# Designing a minibinder for a Eubacteriales nucleotidyltransferase domain-containing protein

The target is a nucleotidyltransferase domain-containing protein from Eubacteriales.

Target sequence: MPRHEYLKEKLPAVCHFFKNNERVLLALLFGSFGTPDMHFSSDIDIAVLLDEDISLMEELAISAELSILLGRDDIDLVLLRQAPVNVAYRALATGDIIYSRDPELVADFVEETLNLYLDFGLRLQEMDRDFDLSLKEAYGNGKW

Starting binder: MSKQSIKFIFEVMKLQQIYLKDKDPSKEFVKKSATNLKERIKSSGDHNDQALRMVQKLLKLVQ

A model of the two together, with the target as the first chain:
């Protein structure tokens, strides 16, 4: 079941908000909200691709508007262009699209993120073969 | 670019994530699924070089 089913009554207002901000290219729902792994303290994770970087004050303004539109104060906003590549990749690979436009720009970002993730992942994997075994022996490589 | 082209790109991304998460257990599933996706992209009538390039890279990765 897509995550947006749980927010379906609110999504038209959210989509209208994104449509009126022409810098927004893509919005995703991701994380555990609306999945079988959901628990009562799960935040609503929203990832947004903008056509340029924004300031912290602008980010907080978007987060506040989303909280008002969704009627919730547990919105976690991720700016895909400014996020670490592993976070951006996870949002893209596991998220549900709730708004998009300018598909060529979105496709370029997705391809770039995929390429960067593979490049860093392959290099880290080569470095980490022995290091990963060392961490498992020293710390049990626990799941947190 | 069409909505179908964007859907193809995200399908490639999701298959790649399955492979990177599970590696050997998912290898045959991802290889077969990506081969089918490549054919769907080629036959769509709205050829998207990005989606085709991305699925070809995934197929190379899972070899």

All structures and binding effects described here are computed predictions, not laboratory measurements.

## Q50I

What happens when Gln50, in the binder's third helix, becomes isoleucine? The mutant comes out behind the starting design in the prediction. Glutamine rests against the target's Ala107 and hydrogen-bonds to Asp108 and Glu111. An isoleucine side chain cannot make those bonds, which may matter in this setting, but the mutant's placement is too uncertain to tell.

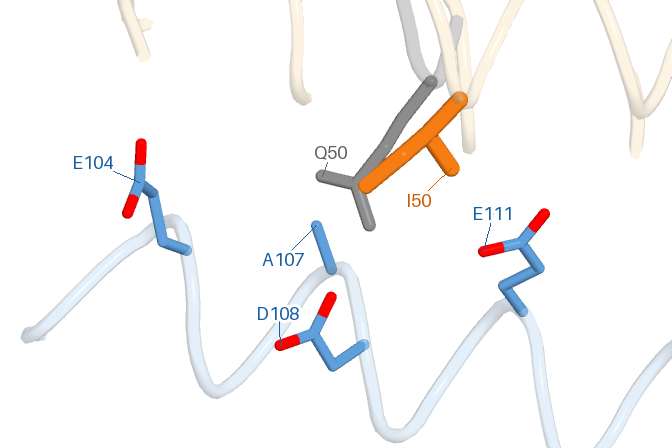
Q50I near Glu104, Ala107, Asp108 and Glu111, with the old side chain in gray, the new one in orange and target residues in blue. In every panel, a dashed line is a polar contact in that particular model; the text goes by what most predictions agree on, which may be fewer bonds.

## L20R

How does arginine fare in place of Leu20, in the binder's first helix? The modelled interface deteriorates. Leucine lies against the target's Tyr117 and Leu118, a largely nonpolar patch that probably offers little to a charged group. No reliable arrangement of the complex emerges with arginine.

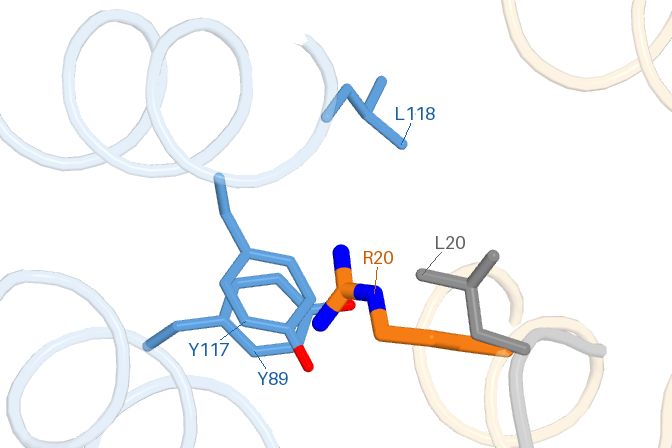
L20R, superimposed on the earlier design's pose, with the target's Tyr89, Tyr117 and Leu118.

## R53K

Can lysine stand in for Arg53 in the binder's third helix? This mutant falls behind in the prediction. Arginine forms a salt bridge with the target's Glu111. Lysine keeps the charge but lacks the longer reach and broad hydrogen-bonding tip, a possible reason why the model can no longer dock the binder with confidence.

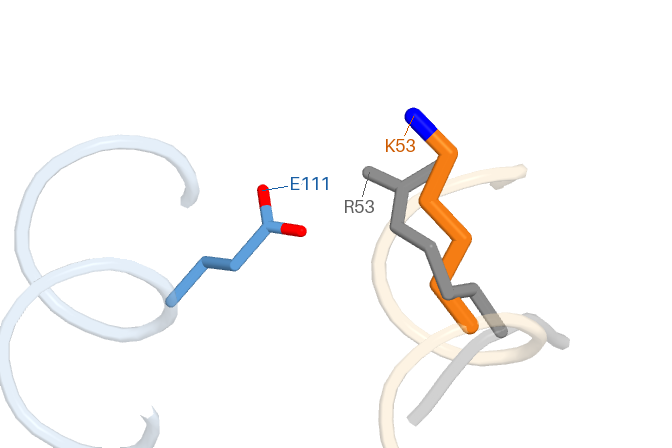
R53K beside the target's Glu111.

## L20Y

What about an aromatic residue at binder position 20? With tyrosine, the modelled interface deteriorates and the binding pose becomes uncertain. Both replacements for Leu20 are larger and more polar, which suggests that the target's Tyr117 and Leu118 prefer a compact, nonpolar partner.

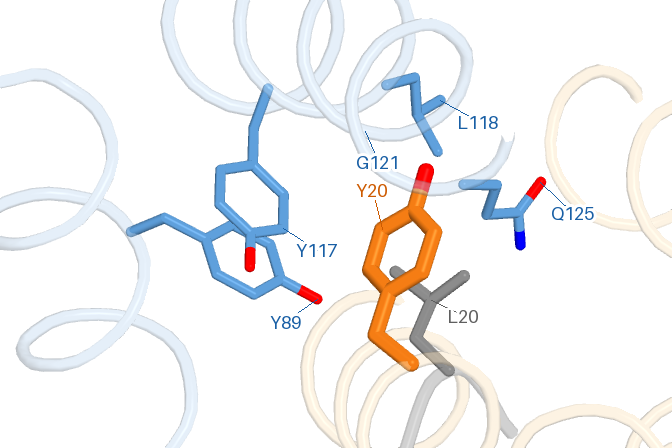
L20Y with the target's Tyr89, Tyr117, Leu118, Gly121 and Gln125.

## I6L

Does it matter if Ile6, early in the binder's first helix, becomes its isomer leucine? The mutant comes out ahead in the prediction and becomes the current lead. Both side chains touch the target's Pro103, Val106 and Ala107. Elsewhere, the backbone of binder Met1 gains a hydrogen bond to the target's Glu104, and binder Phe10 reaches Val106. Leucine branches farther from the backbone and generally suits helices better, so it may let this end of the binder settle more comfortably.

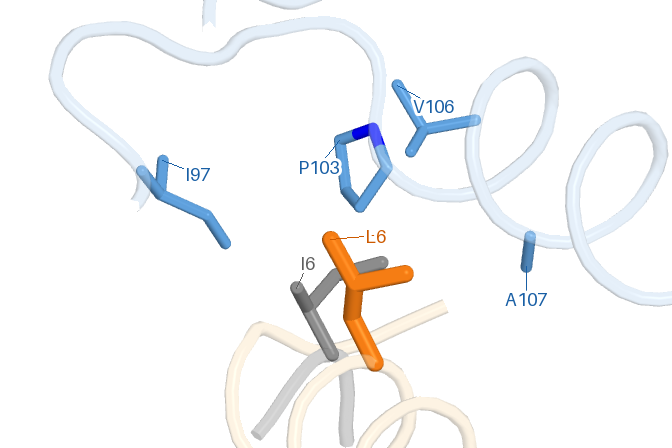
I6L among the target's Ile97, Pro103, Val106 and Ala107.

## Q50I with Leu6 in place

How does isoleucine at binder position 50 do now that the current lead carries Leu6? It comes out behind in the prediction. Here Gln50 hydrogen-bonds to the target's Asp108, Glu111 and the backbone of Ala107, while also lying against Ala107 and Glu111. The substitution removes that bonding capacity, and the mutant has no dependable pose to show what replaces it.

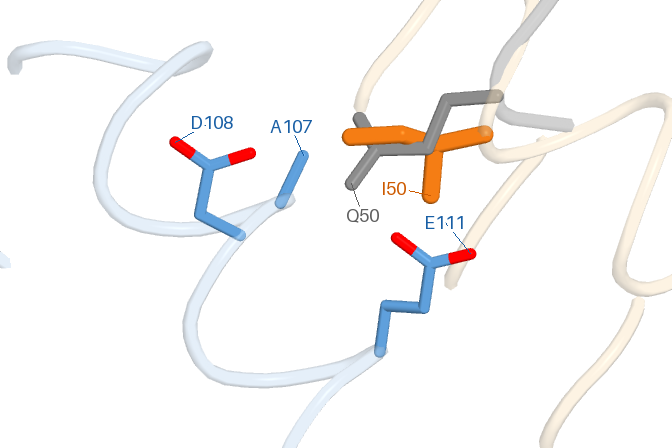
Q50I next to the target's Ala107, Asp108 and Glu111.

## K14M

What follows if Lys14, in the binder's first helix, becomes the uncharged methionine? The modelled interface deteriorates sharply. In the current lead, lysine only grazes the target's Ala93 and Gly95, which hardly explains so large an effect. In the starting design, however, it hydrogen-bonds to their backbone, so its amino group may help position the binder. With methionine, that position is left in doubt.

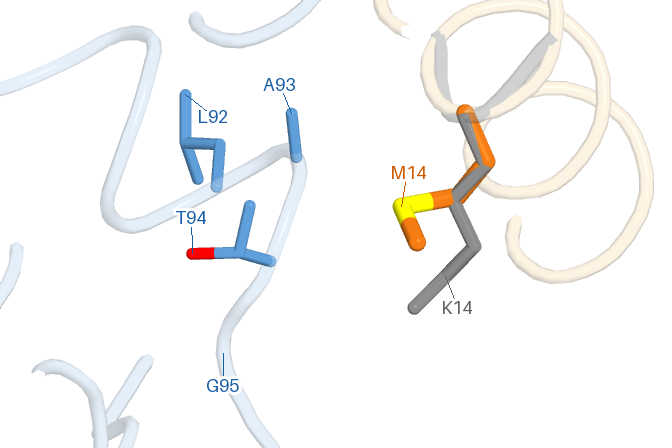
K14M, overlaid on the earlier design's pose, with the target's Leu92, Ala93, Thr94 and Gly95.

## Q17H

How does histidine compare with Gln17, a turn farther along the same binder helix? The modelled interface improves, and Q17H joins I6L in the current lead. Glutamine contacts the target's Tyr89 and Ala93, with a backbone hydrogen bond to Tyr89. Histidine lacks that bond in this model but keeps both neighbours and adds Thr94. Its flat, polar ring plausibly covers this partly polar surface more fully.

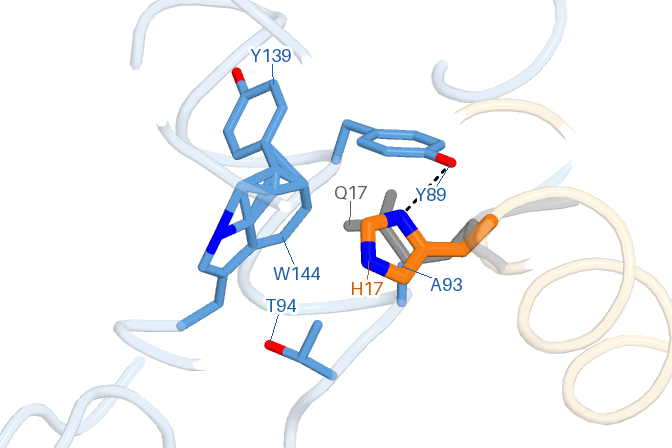
Q17H with the target's Tyr89, Ala93, Thr94, Tyr139 and Trp144.

## K23V

What does valine do in place of Lys23, in the binder's second helix? It puts the mutant behind in the prediction. Neither residue makes lasting contact with the target, although the target's Leu118 loses binder Gln16 as a partner and gains Leu61. These shifts do not clearly explain the result. Valine's weak preference for helices could be a factor.

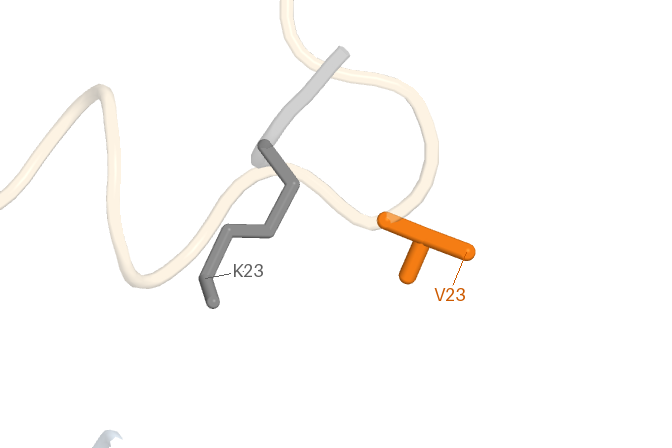
K23V, with the old binder laid onto the new pose and no target residue near enough to draw.

## K57L

Suppose Lys57, in the binder's third helix, becomes leucine: what changes? The modelled interface deteriorates. Lysine hydrogen-bonds to the target's Asn115, whereas leucine merely brushes it, and binder Phe10 also loses touch with the target's Val106. The amide of Asn115 appears to be better served by a long side chain that can donate a hydrogen bond.

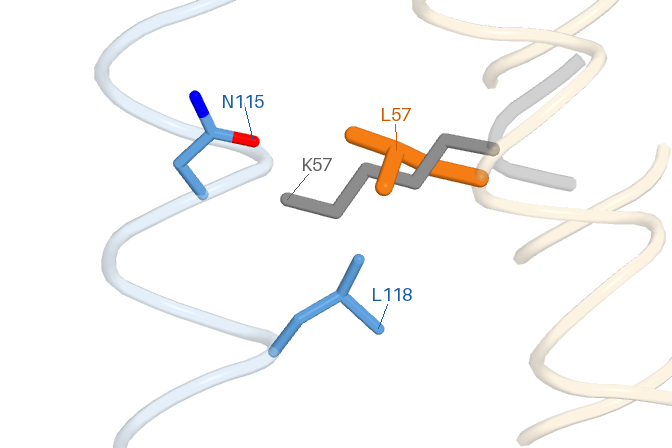
K57L near the target's Asn115 and Leu118.

## F10W

How does the target respond when Phe10, in the binder's first helix, grows to tryptophan? The mutant comes out behind in the prediction. Phenylalanine sits in a hydrophobic pocket formed by the target's Leu26, Leu92, Ile97, Val106 and Val110. Tryptophan keeps Leu26, Leu92 and Ile97 but loses the valines. The larger ring probably cannot seat itself in the same way, so extra bulk yields less complete packing.

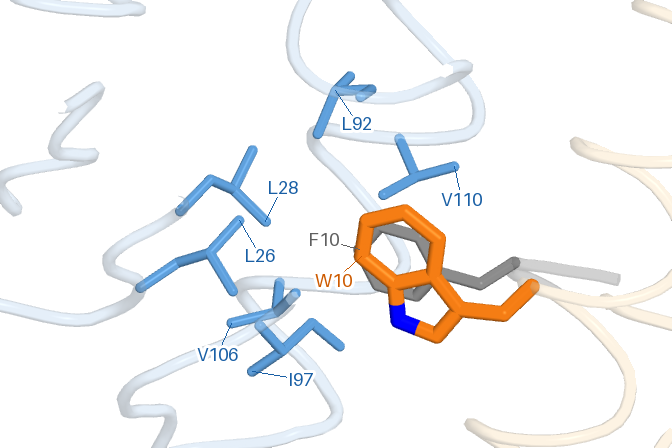
F10W among the target's Leu26, Leu28, Leu92, Ile97, Val106 and Val110.

## K21Q

Does replacing Lys21, in the binder's first helix, with neutral glutamine make a difference? The mutant comes out about level in the prediction, and the current lead keeps lysine. Neither side chain holds a steady contact with the target. Binder Leu20 gives up the target's Leu118 while binder Leu61 picks it up, with no evident net effect.

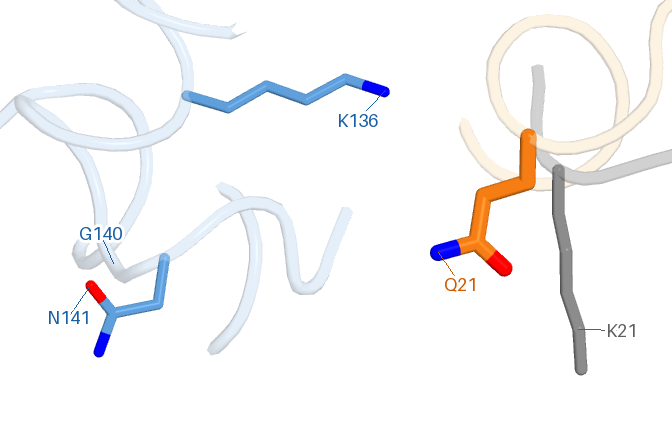
K21Q with the target's Lys136, Gly140 and Asn141.

## K21L

And if binder position 21 takes leucine? The modelled interface deteriorates. Leucine also stays clear of the target, while Leu118 on the target trades binder Leu20 for Lys57. Since the glutamine mutant loses the same Leu20 contact at no apparent cost, that loss alone is a poor explanation. A greasy side chain may simply be ill suited to a spot with no partner to bury it.

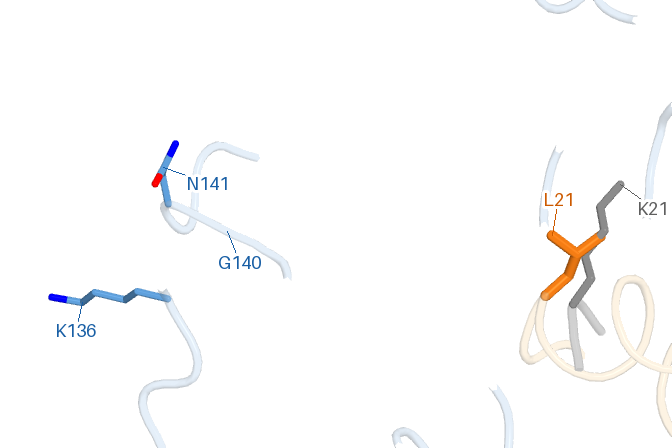
K21L with the target's Lys136, Gly140 and Asn141.

## K21E

What does reversing the charge of binder Lys21 do? The modelled interface is essentially unchanged, so the current lead stands. Like lysine, glutamate forms no persistent contact with the target. Taken together, the substitutions here suggest that being polar matters more than carrying any particular charge.

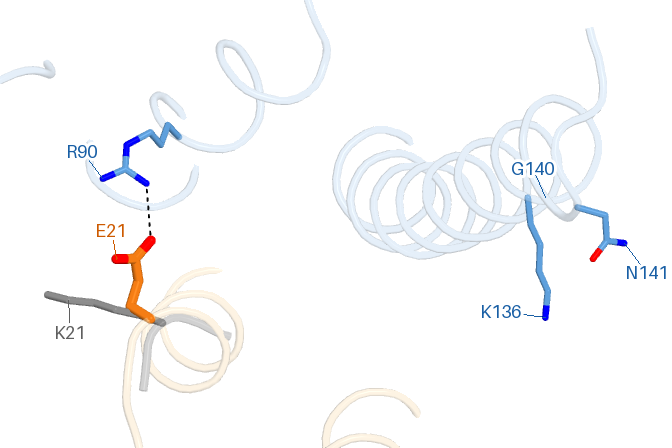
K21E with the target's Arg90, Lys136, Gly140 and Asn141.

## L6D

How does aspartate do in place of the binder's Leu6? This mutant comes out far behind in the prediction, and the model cannot settle on a complex. Leucine covers the target's nonpolar Pro103, Val106 and Ala107. Aspartate would bring a charge to that patch, where shedding its surrounding water is likely to be costly.

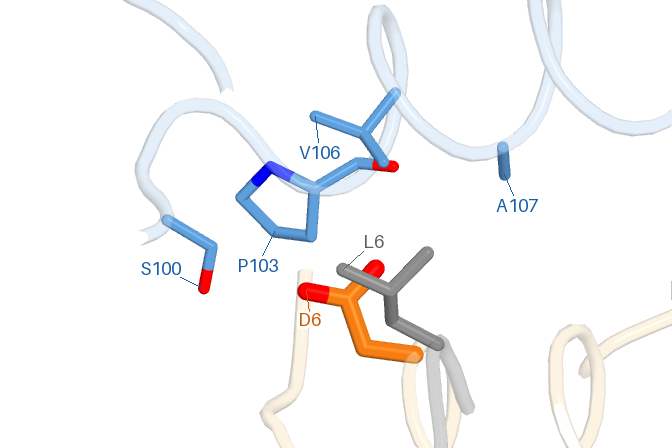
L6D near the target's Ser100, Pro103, Val106 and Ala107.

## M1N/Q50I

What happens when Met1, in the binder's opening loop, becomes asparagine while Gln50 becomes isoleucine? The pair comes out ahead in the prediction, and both substitutions enter the current lead.

Met1 lies against the target's Pro103, Glu104 and Ala107, with a backbone hydrogen bond to Glu104. Asn1 only skims Glu104, and binder Gln4 now meets Glu104 and Ala107. Ile50 exchanges glutamine's hydrogen bonds for packing against the target's Ala107, Asp108 and Glu111. Meanwhile, binder Leu6 loses Ala107 and binder Phe10 loses Val106.

A rearranged N-terminus may accommodate the isoleucine, but neither substitution can take the credit. M1N is never tested alone, and the earlier Q50I mutants also lack His17.

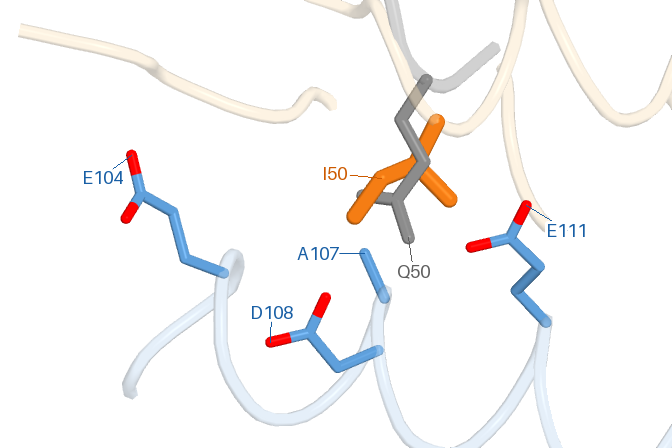
Q50I from the M1N/Q50I mutant, with the target's Glu104, Ala107, Asp108 and Glu111.

## K14R

Can arginine take over from the binder's Lys14? The mutant falls far behind in the prediction. In the current lead, lysine hydrogen-bonds to the backbone of the target's Gly95. Arginine keeps that bond and adds both a backbone bond and packing at Ala93, but binder Phe10 loses the target's Leu26. The bulkier tip may disturb the nearby hydrophobic pocket, though the contacts hardly account for the size of the drop. Additional hydrogen bonds do not guarantee stronger predicted binding.

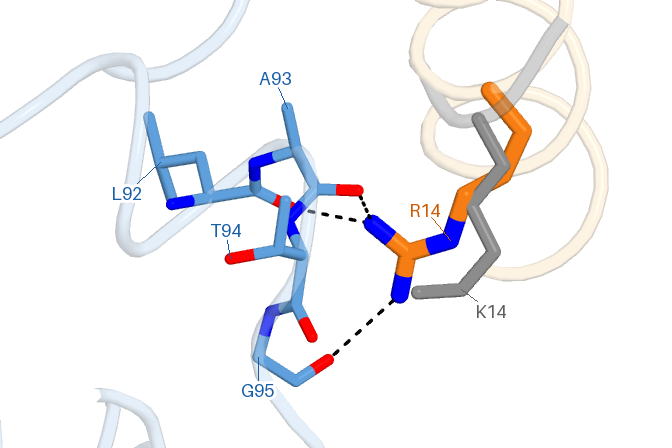
K14R beside the target's Leu92, Ala93, Thr94 and Gly95.

## I9V

What is the effect of trimming Ile9, in the binder's first helix, to valine? The modelled interface improves, making this mutant the current lead. Valine keeps isoleucine's contacts with the target's Ala107 and Val110, and binder Leu6 regains Ala107. The smaller side chain may allow the helix to nestle closer.

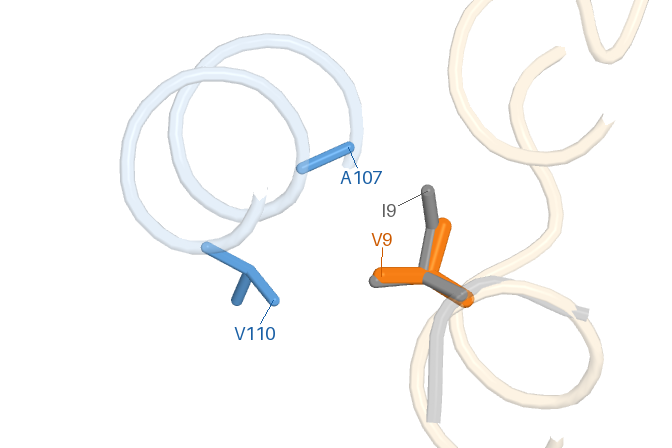
I9V against the target's Ala107 and Val110.

## What the predictions favor for this target

The best design overall carries M1N/I6L/I9V/Q17H/Q50I. It comes out far ahead of the starting binder in the prediction, and its interface is modelled with confidence.

Final binder: NSKQSLKFVFEVMKLQHIYLKDKDPSKEFVKKSATNLKERIKSSGDHNDIALRMVQKLLKLVQ

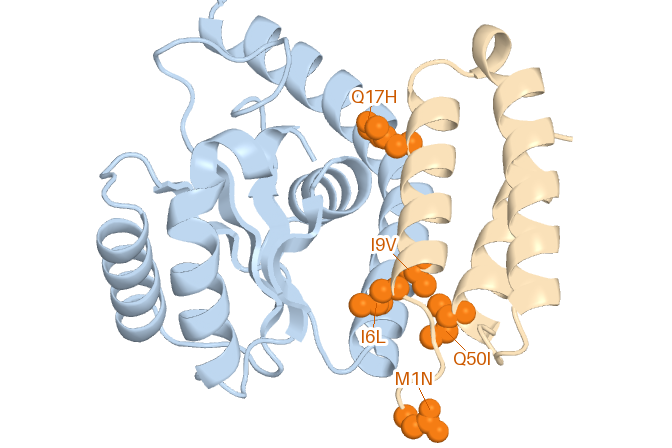
The whole final complex, with the target in pale blue, the binder in pale orange and side chains that differ from the start as orange spheres.

The predictions favor a first helix with closely fitted hydrophobic side chains. Binder Leu6 covers the target's Pro103, Val106 and Ala107, and the small Val9 meets Ala107 and Val110. Binder Phe10 fills the pocket of Leu26, Leu92, Ile97 and Val110, while Leu20 rests on Tyr89, Tyr117 and Leu118. Binder Met13, never varied, spans the target's Tyr89, Leu92, Ala93, Val110 and Leu114.

Around this core, the model prefers particular polar residues. It favors lysine at binder position 14 for the backbone of the target's Gly95, and histidine at 17 against Tyr89, Ala93 and Thr94, with a hydrogen bond to Tyr89 in the final design. In the third helix, it favors Arg53 for the target's Glu111 and Lys57 for Asn115. Position 50 depends on context, with isoleucine coming out ahead only in the presence of Asn1 and His17.

The predictions argue against aspartate at binder position 6, larger residues at 10 and 20, and hydrophobic replacements for the lysines at 14, 21, 23 and 57. They also discourage swapping lysine and arginine at 14 or 53, where keeping the charge is not enough to preserve the modelled interface.